User: How does this 73-residue minibinder sit on its target, acyl carrier protein?

Target: MSTVLERVTKVVVDRLGVDESEVKPEASFREDLGADSLDVVELVMEFEDEFETEISDDDAEKIATVGDAVTYITEKVGE

Starting design: SELMAAIARTQRHIRRIQDLRDYVNSDRHYQDVRDAGKSDEEFLEIKEDYTRRVPAMLAGRRARLEALLEEAQ

Structure prediction before any mutation:
């Protein structure tokens, strides 16, 4: 029942400790949500676990915002 | 199976973290920092931060792998 955005939001809130209202499609993990490069590595791995998919290193480099993650995952899992 | 897929994915995560640790400590990383016009101090700050945090990241993924392997028995 949860959308990709809702599930991504939960992962981000849990990992980064940010308020749910800050997790918008346009929000940058590093610039807006306070993630450093290791946080982003951890987020990618947690997305892979949550969605049971693989995100290549090349594709992970292109994921800068919450919306980037949602778009990538949606295309990958067909939702 | 989903369990086997989770095991493989977790093994890949461990390798990714190990590769990151090796890269951060490498001459290539230092050269990349210099090529980007950044200081020796910026390099050392990144290296110190990773050295502090990577062991916990590895331990967490290894613990998850161990639990998944136990479930697969």
């Amino acid at each position: 029942m949860s959308t990709v955005l809702e599930r991504v939001t939960k992962v981000v809130v849990d990992r980064l400790g940010v308020d749910e209202s800050e997790v918008k499609p346009e929000a940058s993990f590093r610039e807006d949500l306070g993630a450093d490069s290791l946080d982003v590595v951890e987020l990618v791995m947690e997305f892979e676990d949550e969605f049971e998919t693989e995100i290549s290193d090349d594709d992970a480099e292109k994921i800068a915002t919450v919306g980037d993650a949602v778009t990538y995952i949606t295309e990958k899992v067909g939702e | 199976s989903e369990l086997m897929a989770a095991i493989a994915r977790t093994q890949r995560h461990i390798r990714r973290i190990q590769d990151l640790r090796d890269y951060v400590n490498s001459d290539r990383h230092y050269q990349d920092v210099r090529d980007a016009g950044k200081s020796d101090e910026e390099f050392l700050e990144i290296k110190e931060d990773y050295t502090r945090r990577v062991p916990a990241m590895l331990a967490g993924r290894r613990a998850r792998l161990e639990a998944l392997l136990e479930e697969a028995q």

Advisor: Its first and third helices lie against an acidic, largely helical stretch of the target. From helix 1, R9 pairs with target D49, R12 and R16 with target E48 and other acids, and H13 and I17 touch target M45. From helix 3, Y50, R53 and M57 surround target L38, R53 forms salt bridges with target D36 and D39, and R61 and R64 reach target D49. All structures and binding outcomes here are computed, not measured.

User: How does R9M with R64K look for binding?

Advisor: Unremarkable, with predicted binding about unchanged, so the starting design stays. On helix 1, M9 still rests against target E48 but gives up the salt bridge to target D49. On helix 3, K64 bridges to that aspartate as arginine did. A charge at position 9 seems dispensable, at least in this pairing.

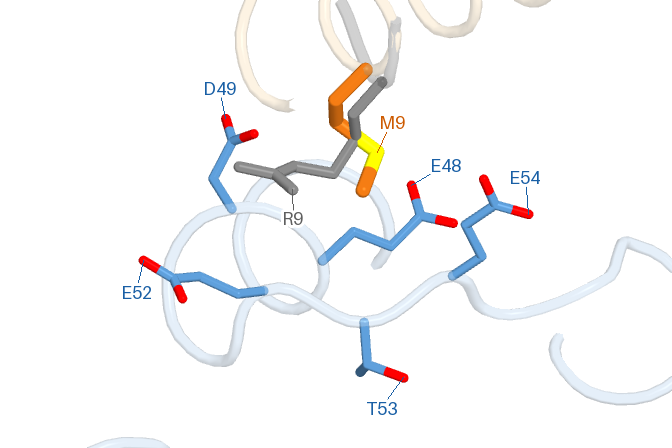
R9M is shown near target E48, D49 and E52, with the old side chain gray, the new one orange and target residues blue. The close-ups each come from a single predicted structure, whose polar contacts are dashed; the description keeps to bonds found in a majority of the models.

User: Does R9K alone make this a weaker binder?

Advisor: Yes, it is predicted to be weaker, and is dropped. Lysine keeps the salt bridge to target D49 but no longer lies against target E48, while binder R61 and R64 lose their bridges to that aspartate. Positive charge alone apparently cannot preserve the surrounding arrangement.

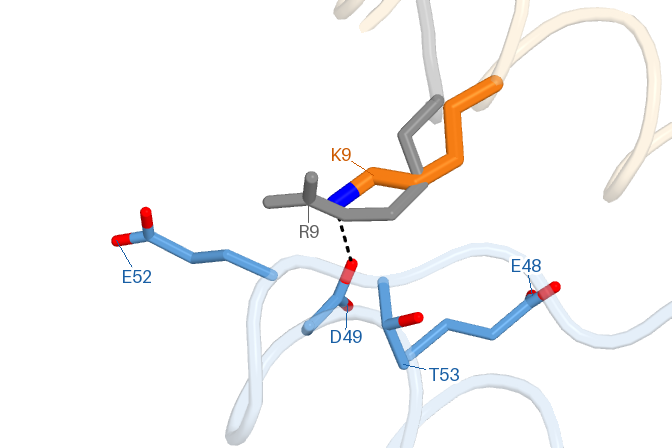
R9K is shown beside target E48, D49, E52 and T53.

User: Predict the outcome of E2R on complex formation.

Advisor: Complex formation is predicted to be favored, making this the best design so far. Near the start of helix 1, E2 sits close to another negative charge, target E52. Arginine turns that likely repulsion into a salt bridge, which plausibly explains the gain.

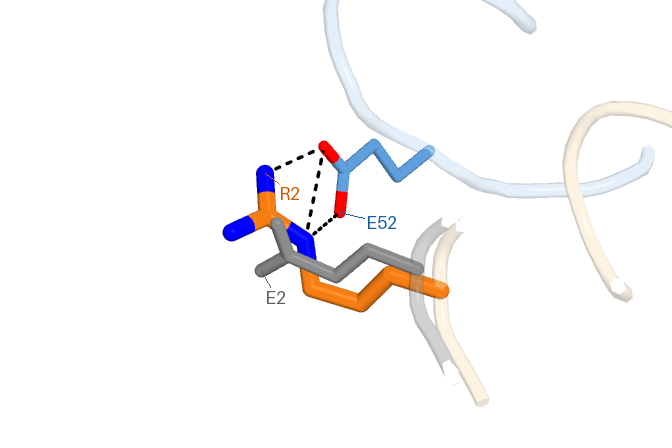
E2R is shown beside target E52.

User: Is binding better after E41R, or not?

Advisor: Not better; it is predicted to be about the same, so E41 stays. Neither side chain makes a lasting target contact from this spot on helix 3, although binder Y50 loses its hydrogen bond to target S37. Extra positive charge seems to offer little without a partner in reach.

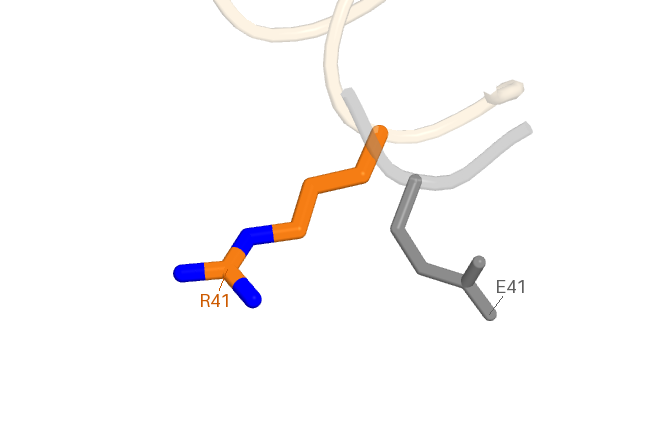
E41R is shown with no target residue close enough to draw.

User: Briefly: I17V and binding?

Advisor: It improves predicted binding, and V17 joins R2 in the best design so far. Both side chains touch target M45 from helix 1. With valine, binder V54 gains contact with target L38, binder M57 with target V41, and binder R61 with target M45. The smaller residue may let helix 3 settle closer.

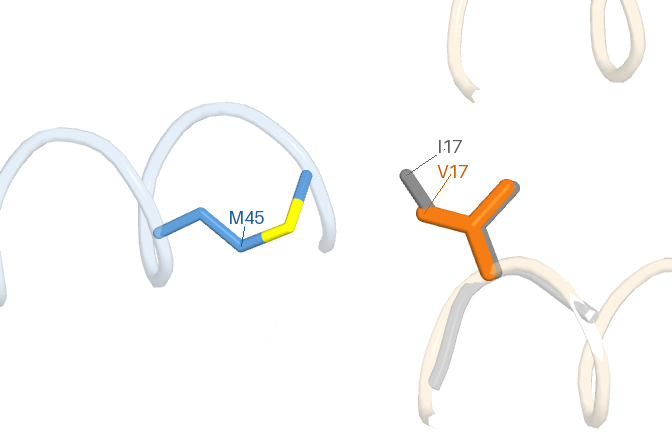
I17V is shown next to target M45.

User: Is the L20K variant stronger or weaker than the best design so far?

Advisor: Weaker, by prediction, so it is set aside. On helix 1, leucine touches target L38, whereas lysine lies against target S37 and V41 and hydrogen-bonds to the serine. Binder Y50 gains hydrogen bonds too, but binder V54 and M57 lose contact with target L38 and V41, respectively. The polar gains probably fail to repay the lost hydrophobic packing.

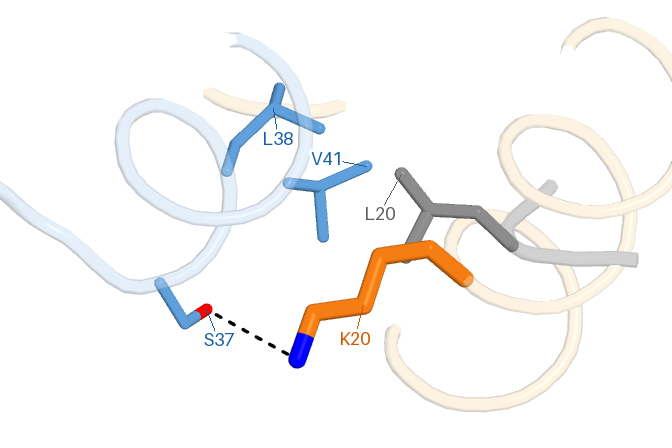
L20K is shown among target S37, L38 and V41.

User: How does R12D look for binding?

Advisor: Predicted binding is about level, and R12 stays. Aspartate loses arginine's packing and salt bridge with target E54, and binder R16 loses its bridge to target D57. That suggests these helix 1 pairings contribute little overall.

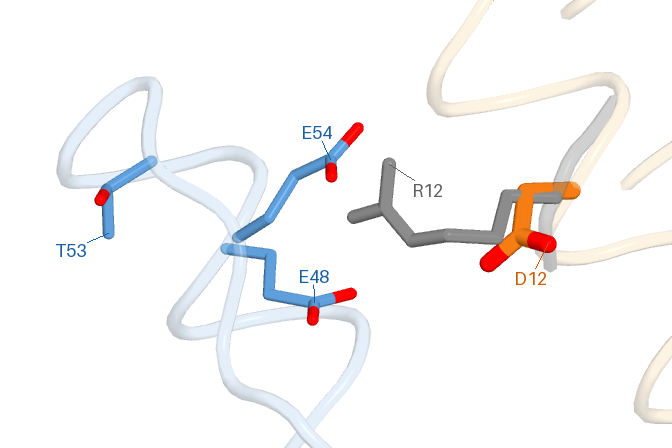
R12D is shown near target E48, T53 and E54.

User: Would H13N together with R53Y make this a weaker binder?

Advisor: Yes, far weaker in the prediction, and neither is kept. N13 retains the contact with target M45 and the hydrogen bond to target E48, but no longer packs against that glutamate. Y53 stays on target L38 and trades the salt bridges to target D36 and D39 for a hydrogen bond to target R15. Binder L20 and V54 also leave target L38. The lost bridges are a plausible cause, but either swap could be responsible.

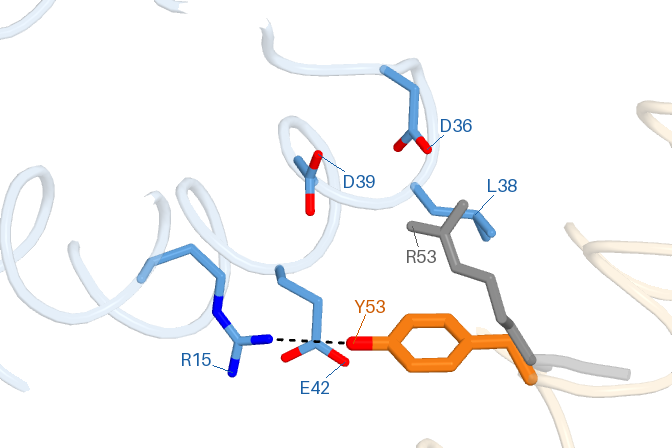
R53Y is shown with target R15, D36, L38 and D39.

User: What does R9H do to complex formation?

Advisor: Complex formation is predicted to be strongly disfavored, so R9 stays. Histidine still touches target E48, but offers target D49 a hydrogen bond in place of a salt bridge. Binder R2 and R61 also lose their bridges to target E52 and D49, respectively. Since uncharged methionine is tolerated alongside R64K, the short, rigid ring may matter more than the missing charge.

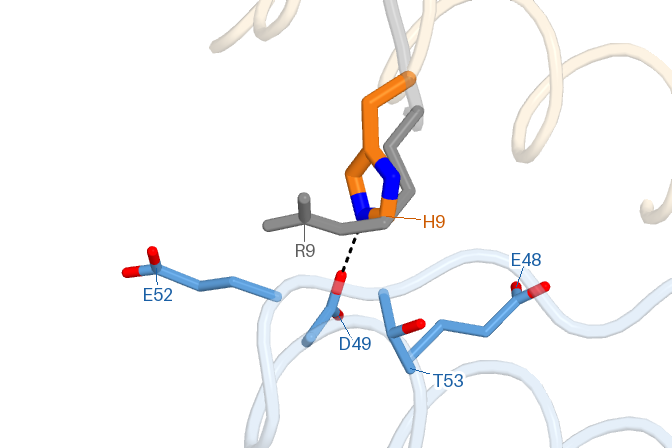
R9H is shown beside target E48, D49, E52 and T53.

User: Is binding better after H13S with Y50K, or not?

Advisor: It is predicted to be far worse, and both are dropped. Beforehand, H13 lies against target M45 and E48, hydrogen-bonding to the latter, and Y50 covers target L38. The variant cannot be placed reliably on the target, so there are no new contacts to explain the loss.

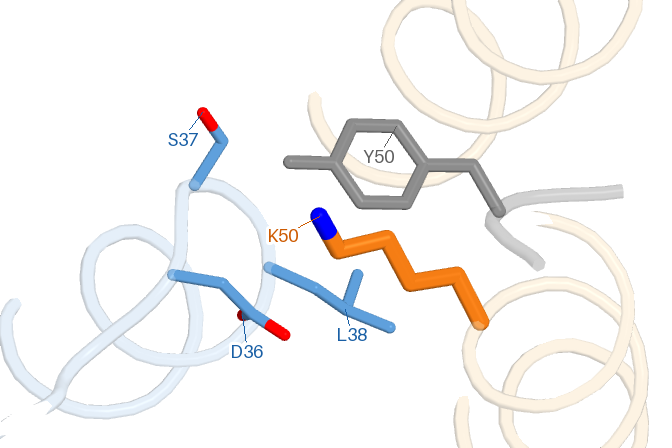
Y50K is shown near target D36, S37 and L38.

User: Briefly: V17E and binding?

Advisor: It badly impairs predicted binding, so V17 stays. Valine's contact with target M45 disappears, and the new carboxylate sits near target E42. Binder R61 also switches its salt bridge from target D49 to E42. Repulsion and the loss of a nonpolar contact probably both contribute.

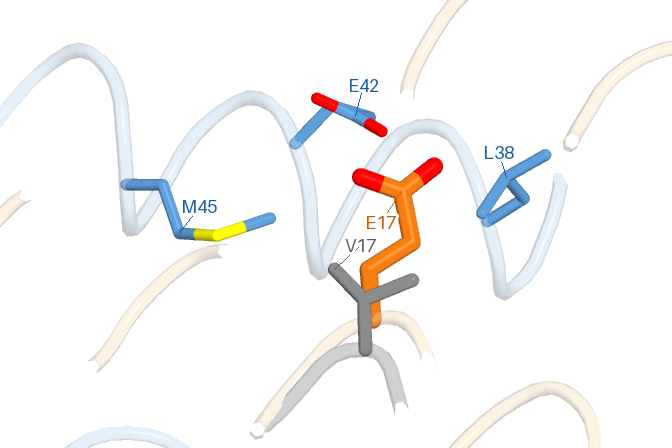
V17E is shown among target L38, E42 and M45.

User: Is the variant with R9Y and R53Y stronger or weaker than the best design so far?

Advisor: Much weaker, as computed, and it is not kept. The swaps remove the arginines that pair with target D49 at one end of the site and target D36 and D39 at the other. Tyrosine cannot form those salt bridges, but the modelled placement is too uncertain to say what it does instead.

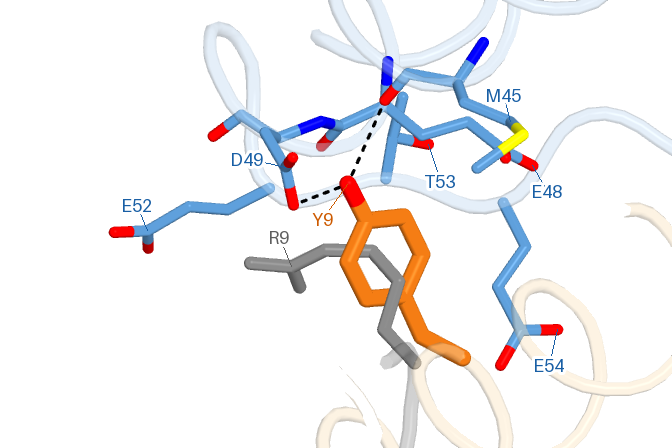
R9Y is shown near target M45, E48, D49 and E52.

User: How does R9V with R53M look for binding?

Advisor: Poor; predicted binding deteriorates sharply, and both arginines stay. Nonpolar side chains cannot replace their salt bridges to target D49, D36 and D39, and no dependable bound arrangement emerges. The cost of each swap cannot be separated.

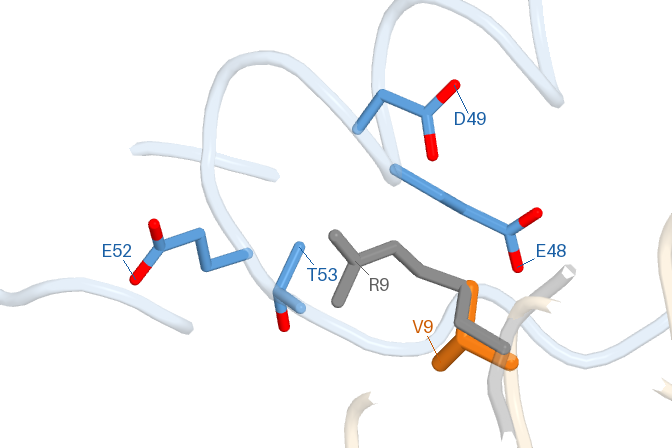
R9V is shown beside target E48, D49, E52 and T53.

User: I wonder whether H13Y makes this a weaker binder.

Advisor: Yes, it is expected to be far weaker, so H13 stays. Tyrosine still touches target M45 but loses both the packing and the hydrogen bond with target E48, and binder M57 comes off target V41. Histidine's compact polar ring seems to fit here in a way the longer phenol cannot.

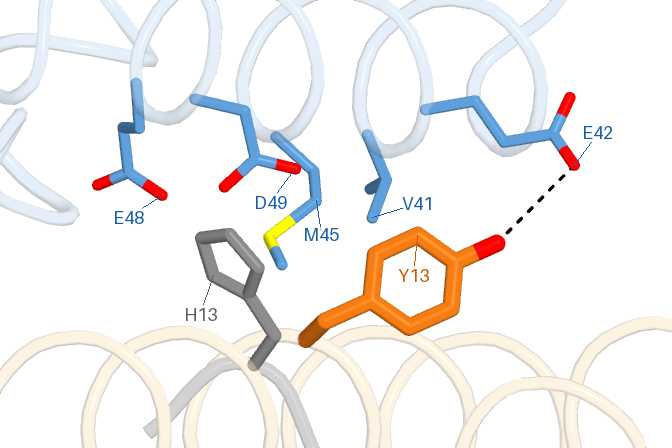
H13Y is shown among target V41, M45 and E48.

User: Predict the outcome of R16M with L20F on complex formation.

Advisor: Complex formation is predicted to be favored, and both swaps enter the best design so far. On helix 1, position 16 exchanges salt bridges with target E48 and D57 for packing against target M45, while F20 keeps leucine's contact with target L38 and extends to S37. Binder M57 shifts from target V41 to M45, binder Y50 meets target D36, and binder R61 gains a bridge to target E46. Fuller cover of the nonpolar patch may explain the gain, though neither swap can be credited alone.

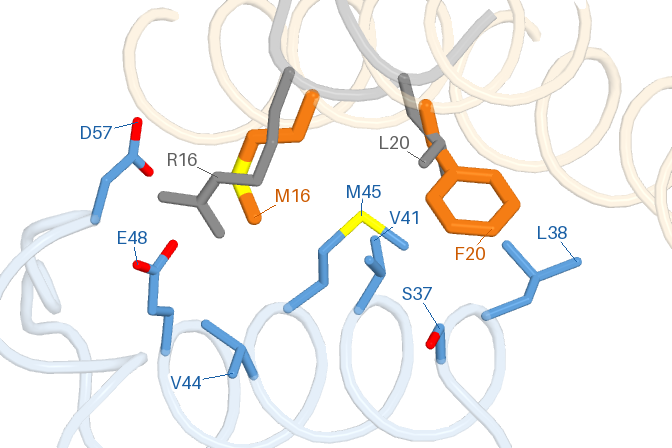
R16M and L20F are shown with target S37, L38, M45, E48 and D57.

User: Is binding better after R64Q, or not?

Advisor: Not better; the prediction is about unchanged, and R64 stays. Glutamine replaces the salt bridge to target D49 with a hydrogen bond. A neutral polar partner seems sufficient here, perhaps because binder R9 and R61 already pair with that aspartate.

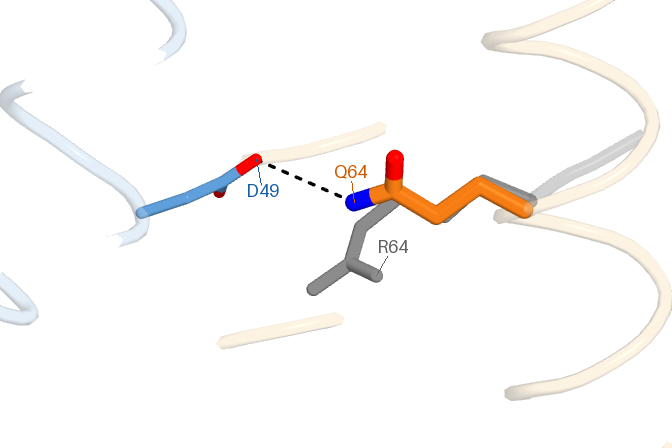
R64Q is shown beside target D49.

User: Briefly: R9Y plus R53N, and binding?

Advisor: They severely impair predicted binding, and neither is kept. R9 normally engages target E48 and D49, and R53 target D36, L38 and D39. The replacements are polar but uncharged, and without a trustworthy model of the complex their contacts remain unknown.

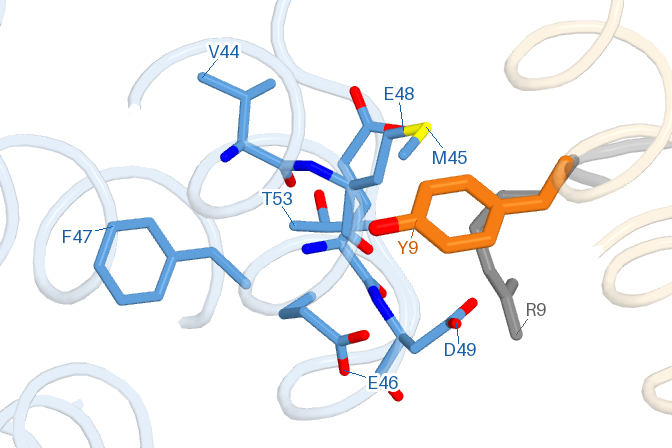
R9Y is shown near target M45, E48 and D49, with the variant laid onto the earlier design's pose.

User: Is the Y50W variant stronger or weaker than the best design so far?

Advisor: Neither; it is predicted to be about on par, so Y50 stays. From helix 3, tyrosine rests on target D36 and L38 and hydrogen-bonds to the backbone of target S37. Tryptophan lies against these same residues and bonds to D36 instead, while binder F20 reaches target V41. The added contact brings no evident advantage.

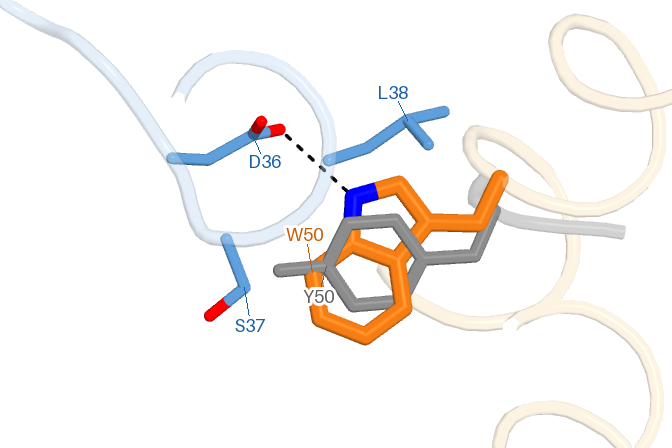
Y50W is shown with target D36, S37 and L38.

User: Which design comes out best overall?

Advisor: The one carrying E2R, R16M, I17V and L20F. It is predicted to bind far better than the start, and its interface is modelled with confidence.

Final design: SRLMAAIARTQRHIRMVQDFRDYVNSDRHYQDVRDAGKSDEEFLEIKEDYTRRVPAMLAGRRARLEALLEEAQ

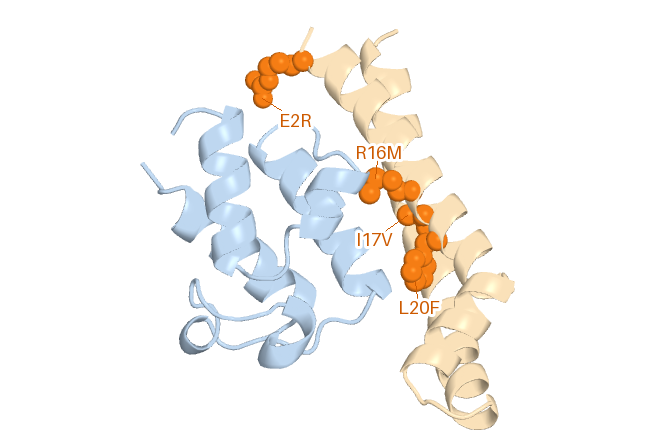
The final complex is shown with the target pale blue, the binder pale orange and the side chains that differ from the start as orange spheres.

User: What does this target want from a binder?

Advisor: The predictions favor nonpolar cover over target L38 and M45, bordered by positive charges that reach particular acids. In the binder's center, that means a small valine at 17, methionine at 16 together with phenylalanine at 20, and either tyrosine or tryptophan at 50. Histidine suits 13, where it touches target M45 and hydrogen-bonds to target E48.

Around that center, they favor arginine at 2 facing target E52, at 9 facing target E48 and D49, and probably at 53 facing target D36 and D39, although 53 is never changed alone. Binder positions 12, 41 and 64 tolerate the swaps tried.

They argue against acids at binder positions 2 and 17, lysine at 20, tyrosine at 13, lysine or histidine at 9, and replacing R9 and R53 together.